Researcher: The target is a polyhydroxyalkanoic acid system protein from a Halobacteriovoraceae bacterium, possibly just one domain of it: MDKTIQYDKTANKDEAYEAVKKAITPETIAKFKVSADLDYRDGDKKILAKGKGFELKIDFMEDQLGIDLSLSFMLKPFKPKIIEGLEKQLVRIV

The starting binder is this nanobody: DVQLVESGGGLVQPGGSLRLSCAASESISSLILMAWYRQGPGEQRELVAVISSGGATAYADSVKGRFTISRDNAKNMVYLLMSNLRPEDTAVYYCNRVFAYPWGQGTQVTVSS

In silico complex, binder last:
């Protein structure tokens, strides 16, 4: 788990999962001009995003979500900055 | 929309140097990762160099030691200084934010004797 974010604006994992699922859509990724394939795993409460050079996994737990970010070799040194950017966006949602 | 325009390409002899420029339509100071990519004849586009907002850099092994990426936030510019150019560096070079699309027109670099 690269980063965890405790829920603030949502009460539980079901609410947090639905809030992030509504915020992270094919339309919103396209709006930010990022290309990624989304996989919503409603049964497991997981969201996966895969693009060229990255794979993002978001696991929704009882009181927090967890982020796992995999990056291609050249981008690995920048993982902390990318995680920081993701955190700033997610804390506004959950 | 941030628009990015590449320039500075041209025909150069092996061993020569070129500096590519990337002009942004808006401030780049908040753009976390900027990069240069290239696409050679019959090749897929590949990542060549990356620079963070804080100035940290990374390079593909094929260009390490020969290419230098830099950014000038005051001028909204990203540069790629290419030295000791080889025929295999021949490609269209593109500037973009990492993970982003669409791509601009690029700038052609041709290394030939």
């Amino acid at each position: 788990m690269d980063k965890t974010i405790q829920y603030d604006k949502t009460a539980n994992k079901d609410e947090a999962y639905e809030a992030v699922k509504k915020a992270i859509t094919p339309e919103t990724i396209a709006k930010f001009k990022v290309s990624a394939d989304l996989d919503y795993r409603d049964g497991d409460k997981k969201i996966l995003a895969k693009g060229k050079g990255f794979e993002l996994k978001i696991d929704f737990m009882e009181d927090q979500l967890g982020i796992d970010l995999s990056l291609s070799f050249m981008l690995k040194p920048f993982k902390p900055k990318i995680i920081e950017g993701l955190e700033k966006q997610l804390v506004r949602i959950v | 929309d941030v628009q990015l325009v590449e320039s500075g390409g041209g025909l150069v002899q092996p061993g020569g140097s070129l500096r590519l420029s990337c002009a942004a339509s808006e401030s780049i100071s908040s753009l976390i990762l900027m990069a240069w990519y290239r696409q050679g004849p019959g090749e897929q586009r590949e990542l060549v160099a990356v620079i963070s907002s804080g100035g940290a850099t990374a390079y593909a092994d094929s260009v390490k030691g020969r290419f230098t990426i830099s950014r000038d936030n005051a001028k909204n510019m990203v540069y790629l200084l290419m030295s000791n150019l080889r025929p295999e560096d021949t490609a269209v070079y593109y500037c973009n934010r990492v993970f982003a699309y669409p791509w601009g027109q690029g700038t052609q670099v041709t290394v030939s004797s």

How does it sit?

Modeller: All structures and binding outcomes here are computed, and none has been measured. Numbering runs sequentially along each chain, not by an antibody scheme. The binder's CDR1, CDR2 and framework Leu47 cover a largely hydrophobic helical patch of target Met74, Leu75, Phe78, Lys81 and Ile82. In CDR3, Phe99 reaches target Phe54, Leu75 and Ile82, while Tyr101 follows the target loop from Lys33 to Ser35. Binder Asp1 forms a salt bridge with target Lys33.

Researcher: What does the swap I32Y do? In CDR1, Ile32 rests against target Lys81.

Modeller: It is predicted to improve binding and becomes the running best. Tyr32 spans target Phe78, Lys81 and Ile82, although binder Leu33 and Phe99 let go of Ile82. The broad ring probably covers more of the helix.

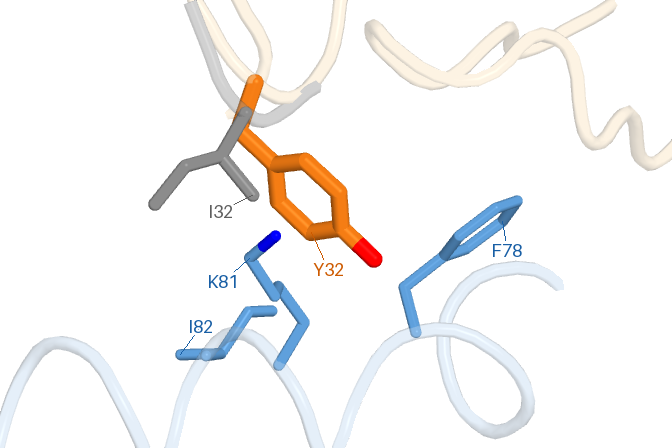
I32Y beside target Phe78, Lys81 and Ile82, with the old side chain gray, the new one orange and the target blue. Dashes in these pictures mark polar contacts in a single prediction; only those that persist from model to model count as bonds in the text.

Researcher: How about V50M, S52W and R97M? In CDR2, Val50 contacts target Leu75 and Phe78, and Ser52 meets Phe78. In CDR3, Arg97 hydrogen-bonds to the target's Phe32 backbone.

Modeller: Predicted affinity falls sharply. The pose shifts, with Met50 against target Phe78 and Ile82, Trp52 against Lys81 and Met97 against Lys33. The hydrogen bond and Asp1's salt bridge vanish, and binder Tyr32 loses much of its hold. Added CDR2 bulk may push the binder aside, but no swap is isolated.

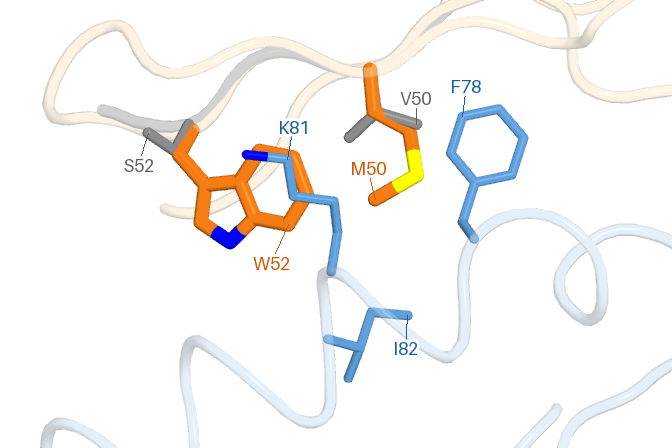
V50M and S52W near target Phe78, Lys81 and Ile82, with the old binder laid onto the new pose.

Researcher: Back on the running best, CDR3's Ala100 only grazes target Lys33. What about A100Y?

Modeller: Predicted affinity holds level, so the swap is not kept. Tyr100 lies along target Phe32, Lys33 and Val34, but binder Arg97 loses its hydrogen bond, perhaps cancelling the gain.

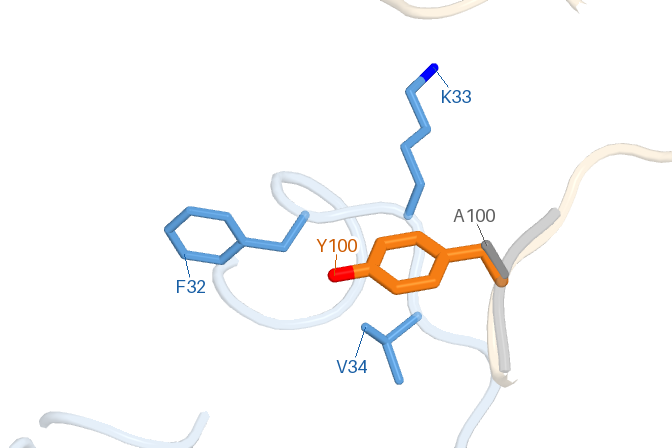
A100Y with target Phe32, Lys33 and Val34.

Researcher: And F99Y? Phe99 nestles against target Gly53, Phe54 and Leu75.

Modeller: Binding is predicted to stay about the same, and Phe99 remains. Tyrosine adds contact with target Lys52 and Leu71, plus hydrogen bonds to the Ser35 and Gly53 backbones. The cost of burying a hydroxyl may offset these.

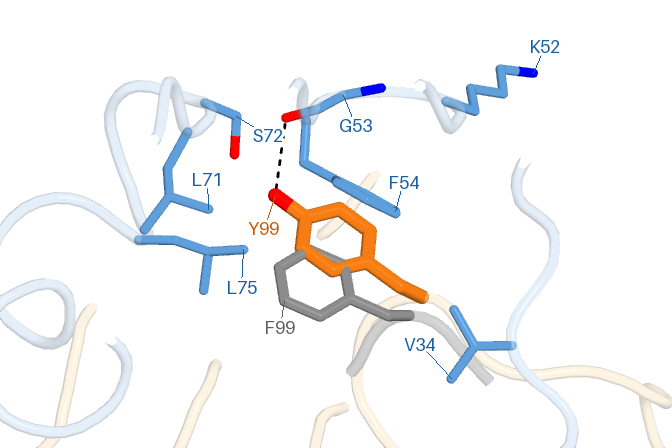
F99Y among target Val34, Lys52, Gly53, Phe54, Leu71, Ser72 and Leu75.

Researcher: Next come S52I and A56M in CDR2. Ser52 touches target Phe78, which Ala56 only brushes.

Modeller: The pair is predicted to impair binding and is dropped. Ile52 extends to target Lys81 and Met56 to Pro77, but binder Tyr32 loses target Phe78 and Ile82. As with tryptophan, a larger residue at 52 may crowd it.

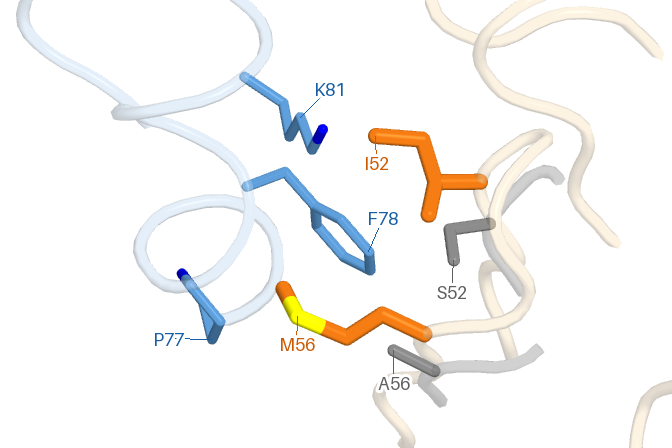
S52I and A56M with target Pro77, Phe78 and Lys81.

Researcher: What about A56K with A58S? Binder Ala58 leans on target Phe78, and Ala56 just skims it.

Modeller: Predicted affinity rises, and both join the running best. Each new residue contacts target Phe78, while Lys56 hydrogen-bonds to the target backbone at Pro77 and Ser58 at Met74. Polar groups plausibly suit the exposed backbone at this patch's rim, though the credit cannot be divided.

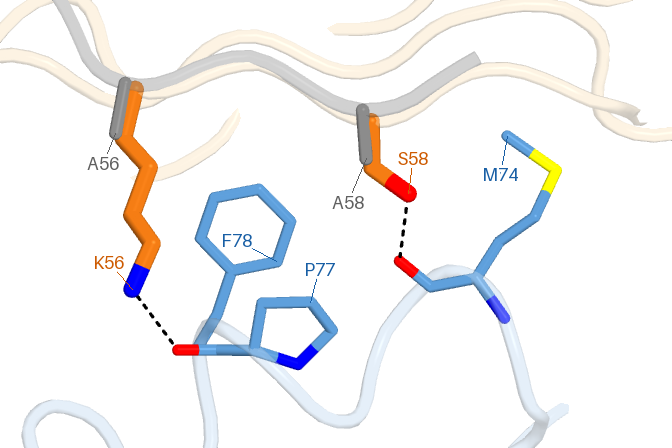
A58S and A56K with target Met74, Pro77 and Phe78.

Researcher: Consider T57I and V98L. CDR2's Thr57 hardly meets target Phe78, and CDR3's Val98 sits against Leu75.

Modeller: Together they are predicted to impair binding, so neither stays. Both keep the same target partners, and a few contacts appear elsewhere. The contacts don't explain this result.

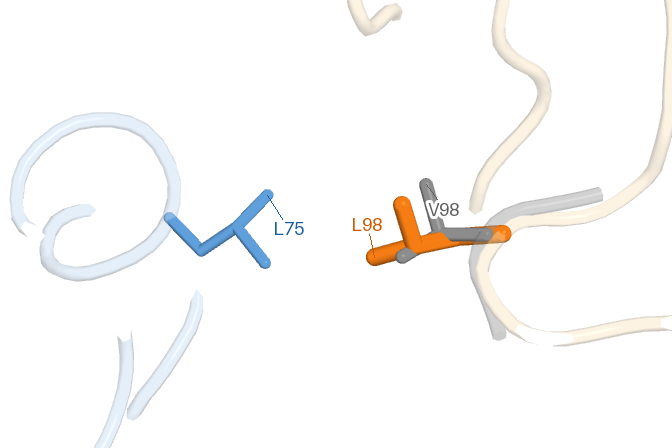
V98L beside target Leu75.

Researcher: What does R97Y do alone, given Arg97's hydrogen bond to the target's Phe32 backbone?

Modeller: Predicted affinity falls, and Arg97 stays. Tyr97 settles against target Lys33 without that bond, while binder Tyr101 loses its packing with target Lys33 and Val34. The two tyrosines may compete for the loop.

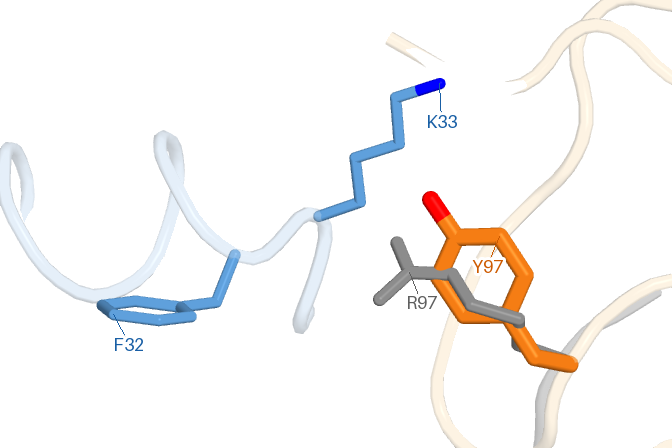
R97Y with target Phe32 and Lys33.

Researcher: And S58T with A100Y? Ser58 bonds to the target's Met74 backbone and touches Phe78, while Ala100 grazes Lys33.

Modeller: Predicted affinity is essentially unchanged, as is the running best. Thr58 keeps the bond and adds packing with target Met74 and Pro77. Tyr100 meets target Lys33, but binder Arg97 again loses its hydrogen bond, possibly evening things out.

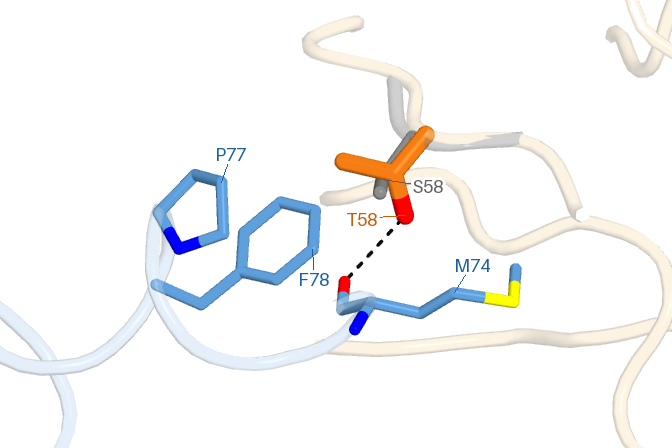
S58T with target Met74, Pro77 and Phe78.

Researcher: Take K56Y, S58V and Y59W in CDR2. Lys56 and Ser58 flank target Phe78 and bond to the Pro77 and Met74 backbones. Tyr59 scarcely reaches Met74.

Modeller: This step is predicted to impair binding and is discarded. Tyr56 and Val58 still touch target Phe78, and Trp59 stays marginal. Both hydrogen bonds disappear, the likeliest cause.

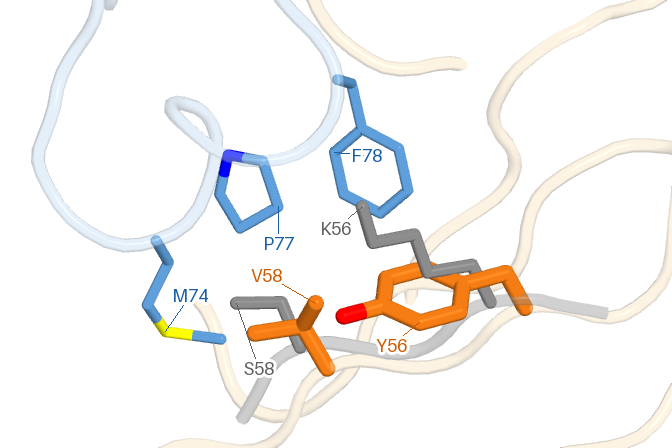
S58V and K56Y with target Met74, Pro77 and Phe78.

Researcher: What of S58T, R97Y and Y101G? Ser58 and Arg97 bond to the target backbone at Met74 and Phe32. Tyr101 lines target Lys33 to Ser35, with a backbone bond to Lys33.

Modeller: Predicted affinity rises, and all three carry forward. Thr58 retains its bond and reaches target Pro77, Tyr97 meets Lys33, and Gly101 only brushes Ser35. Binder Glu26 gains a salt bridge with target Lys33, and binder Phe99 picks up target Val34 and Leu71. Since R97Y alone lowers predicted affinity, removing the ring at 101 may let CDR3 resettle, though Thr58 could also contribute.

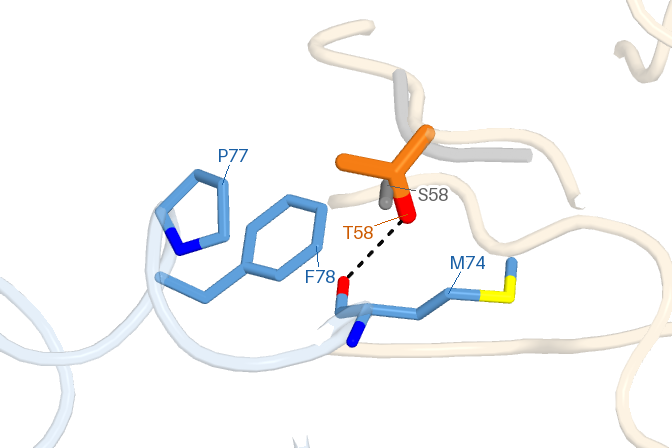
S58T beside target Met74, Pro77 and Phe78.

Researcher: Tyr32 covers target Phe78, Lys81 and Ile82. How does Y32W fare?

Modeller: It is predicted to impair binding, so tyrosine stays. Trp32 touches the same residues, but binder Ser52 loses target Phe78. The space may fit a single ring better than a fused pair.

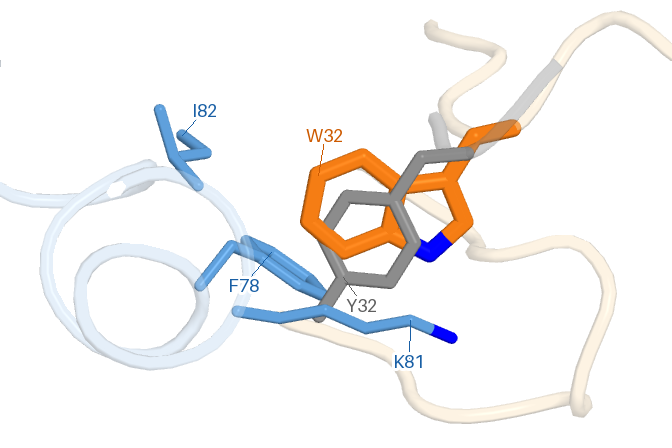
Y32W with target Phe78, Lys81 and Ile82.

Researcher: Now N96Y and A100I in CDR3. Asn96 skims target Lys52, to which Ala100 makes a backbone hydrogen bond.

Modeller: Predicted affinity falls steeply, and both are dropped. Tyr96 finds no stable partner, and Ile100 merely grazes target Phe32 to Val34. The Lys52 bond and binder Glu26's salt bridge go, suggesting a disturbed CDR3, for which either swap could be responsible.

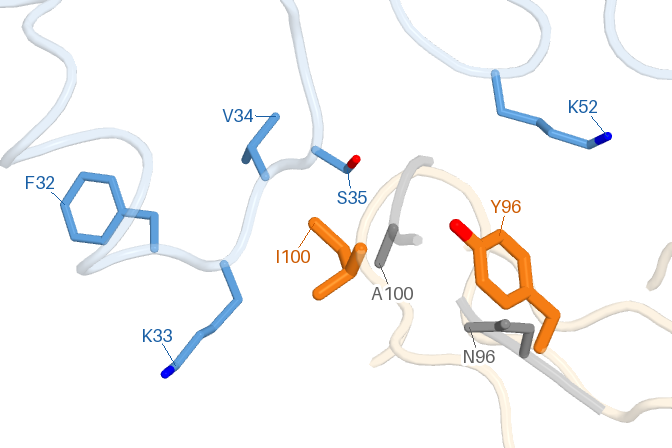
A100I and N96Y near target Phe32, Lys33, Val34, Ser35 and Lys52.

Researcher: What about E26Y in CDR1, where Glu26 pairs with target Lys33?

Modeller: Predicted affinity stays about even, and Glu26 is retained. Tyr26 lies against that lysine, while binder Phe99 loses target Leu71 and Leu75. Ring packing may substitute for the charge pair.

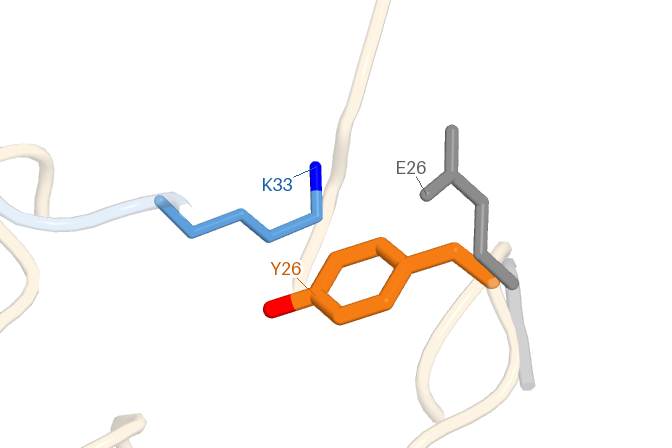
E26Y beside target Lys33.

Researcher: And A100Y on this running best, with Ala100's backbone bonded to target Lys52?

Modeller: Here it is predicted to improve binding and is kept. Tyr100 preserves that bond and rests on target Lys33. Binder Val2 also reaches Lys33, and Gly101 makes a backbone bond to target Ser35. Unlike before, there is no Arg97 bond to sacrifice, which may explain the difference.

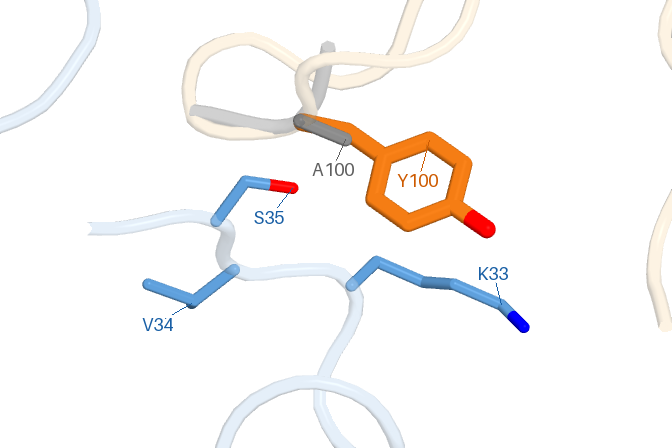
A100Y with target Lys33, Val34 and Ser35.

Researcher: How about S29A and L31I in CDR1? Ser29 has no lasting target contact, and Leu31 touches target Lys33.

Modeller: Predicted affinity rises, and both enter the running best. Ala29 remains out of contact, and Ile31 only skims target Lys33, so the contacts offer no explanation.

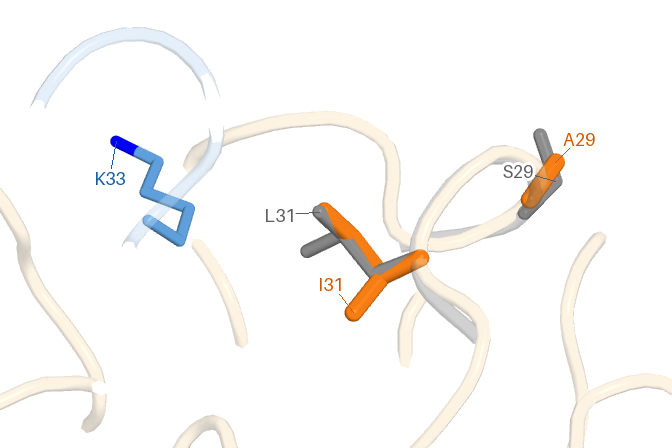
L31I and S29A near target Lys33.

Researcher: Take L33N, V98I and Y100W. CDR1's Leu33 meets target Phe78, and Val98 meets Leu75. Tyr100 lies on target Lys33 and Val34, with its backbone bonded to Lys52.

Modeller: The set is predicted to impair binding and is not kept. Ile98 holds target Leu75, and Trp100 adds Ala30 and Ser35. However, Asn33 loses contact, and binder Tyr32 leaves the helix for target Lys33. Losing that hydrophobic cover probably outweighs the gains.

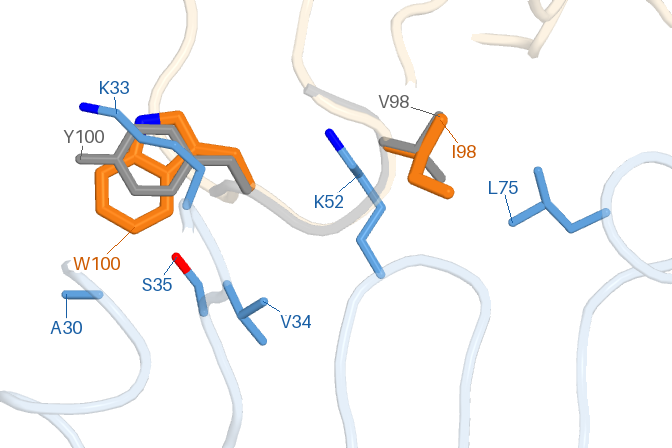
Y100W and V98I with target Ala30, Lys33, Val34, Ser35, Lys52 and Leu75.

Researcher: And Y97K with Y100L? Both tyrosines touch target Lys33, and Tyr100 also contacts Val34 and bonds to Lys52.

Modeller: Predicted affinity falls a long way, so the tyrosines stay. Lys97 hardly reaches target Lys33. Leu100 keeps its packing but loses the Lys52 bond, and binder Gly101 loses its bond to target Ser35. The rings may brace CDR3, and a lysine facing a lysine could add repulsion.

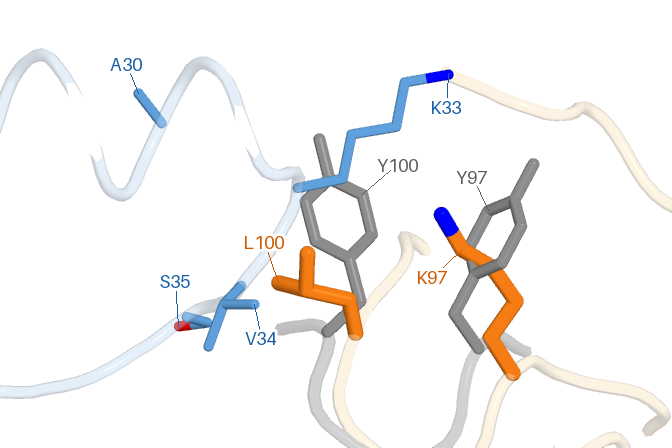
Y100L and Y97K with target Ala30, Lys33, Val34 and Ser35.

Researcher: Which design comes out best overall?

Modeller: The one carrying S29A, L31I, I32Y, A56K, S58T, R97Y, A100Y and Y101G. Its modelled interface is confident, and its predicted affinity is far above the start's.

Its sequence is: DVQLVESGGGLVQPGGSLRLSCAASESIASIYLMAWYRQGPGEQRELVAVISSGGKTTYADSVKGRFTISRDNAKNMVYLLMSNLRPEDTAVYYCNYVFYGPWGQGTQVTVSS

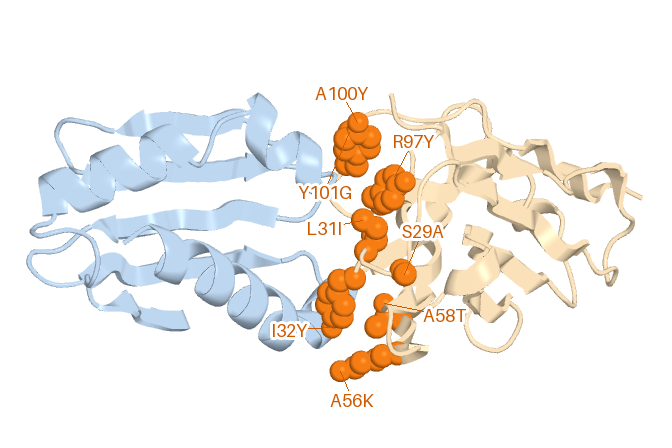
The whole final complex, with the target pale blue, the binder pale orange and side chains that differ from the start as orange spheres.

Researcher: What does this target want from a binder?

Modeller: The predictions favor close-fitting, mostly hydrophobic cover around target Leu75 and Phe78, from binder Tyr32, Leu33, Leu47, Val50 and Val98, with small Ser52 alongside. At the rim, they favor hydrogen-bond donors at binder 56 and 58, here lysine and threonine. In CDR3, they favor phenylalanine or tyrosine at 99, reaching target Phe54 and Leu71, and tyrosines at 97 and 100 against target Lys33, in combination with glycine at 101.

They disfavor tryptophan at binder 32, and Tyr97 while Tyr101 remains. On the weaker evidence of combined swaps, they also disfavor bulk at 50, 52 or 96, a polar residue at 33, stripping the donors from 56 and 58, and branched aliphatic side chains at 100.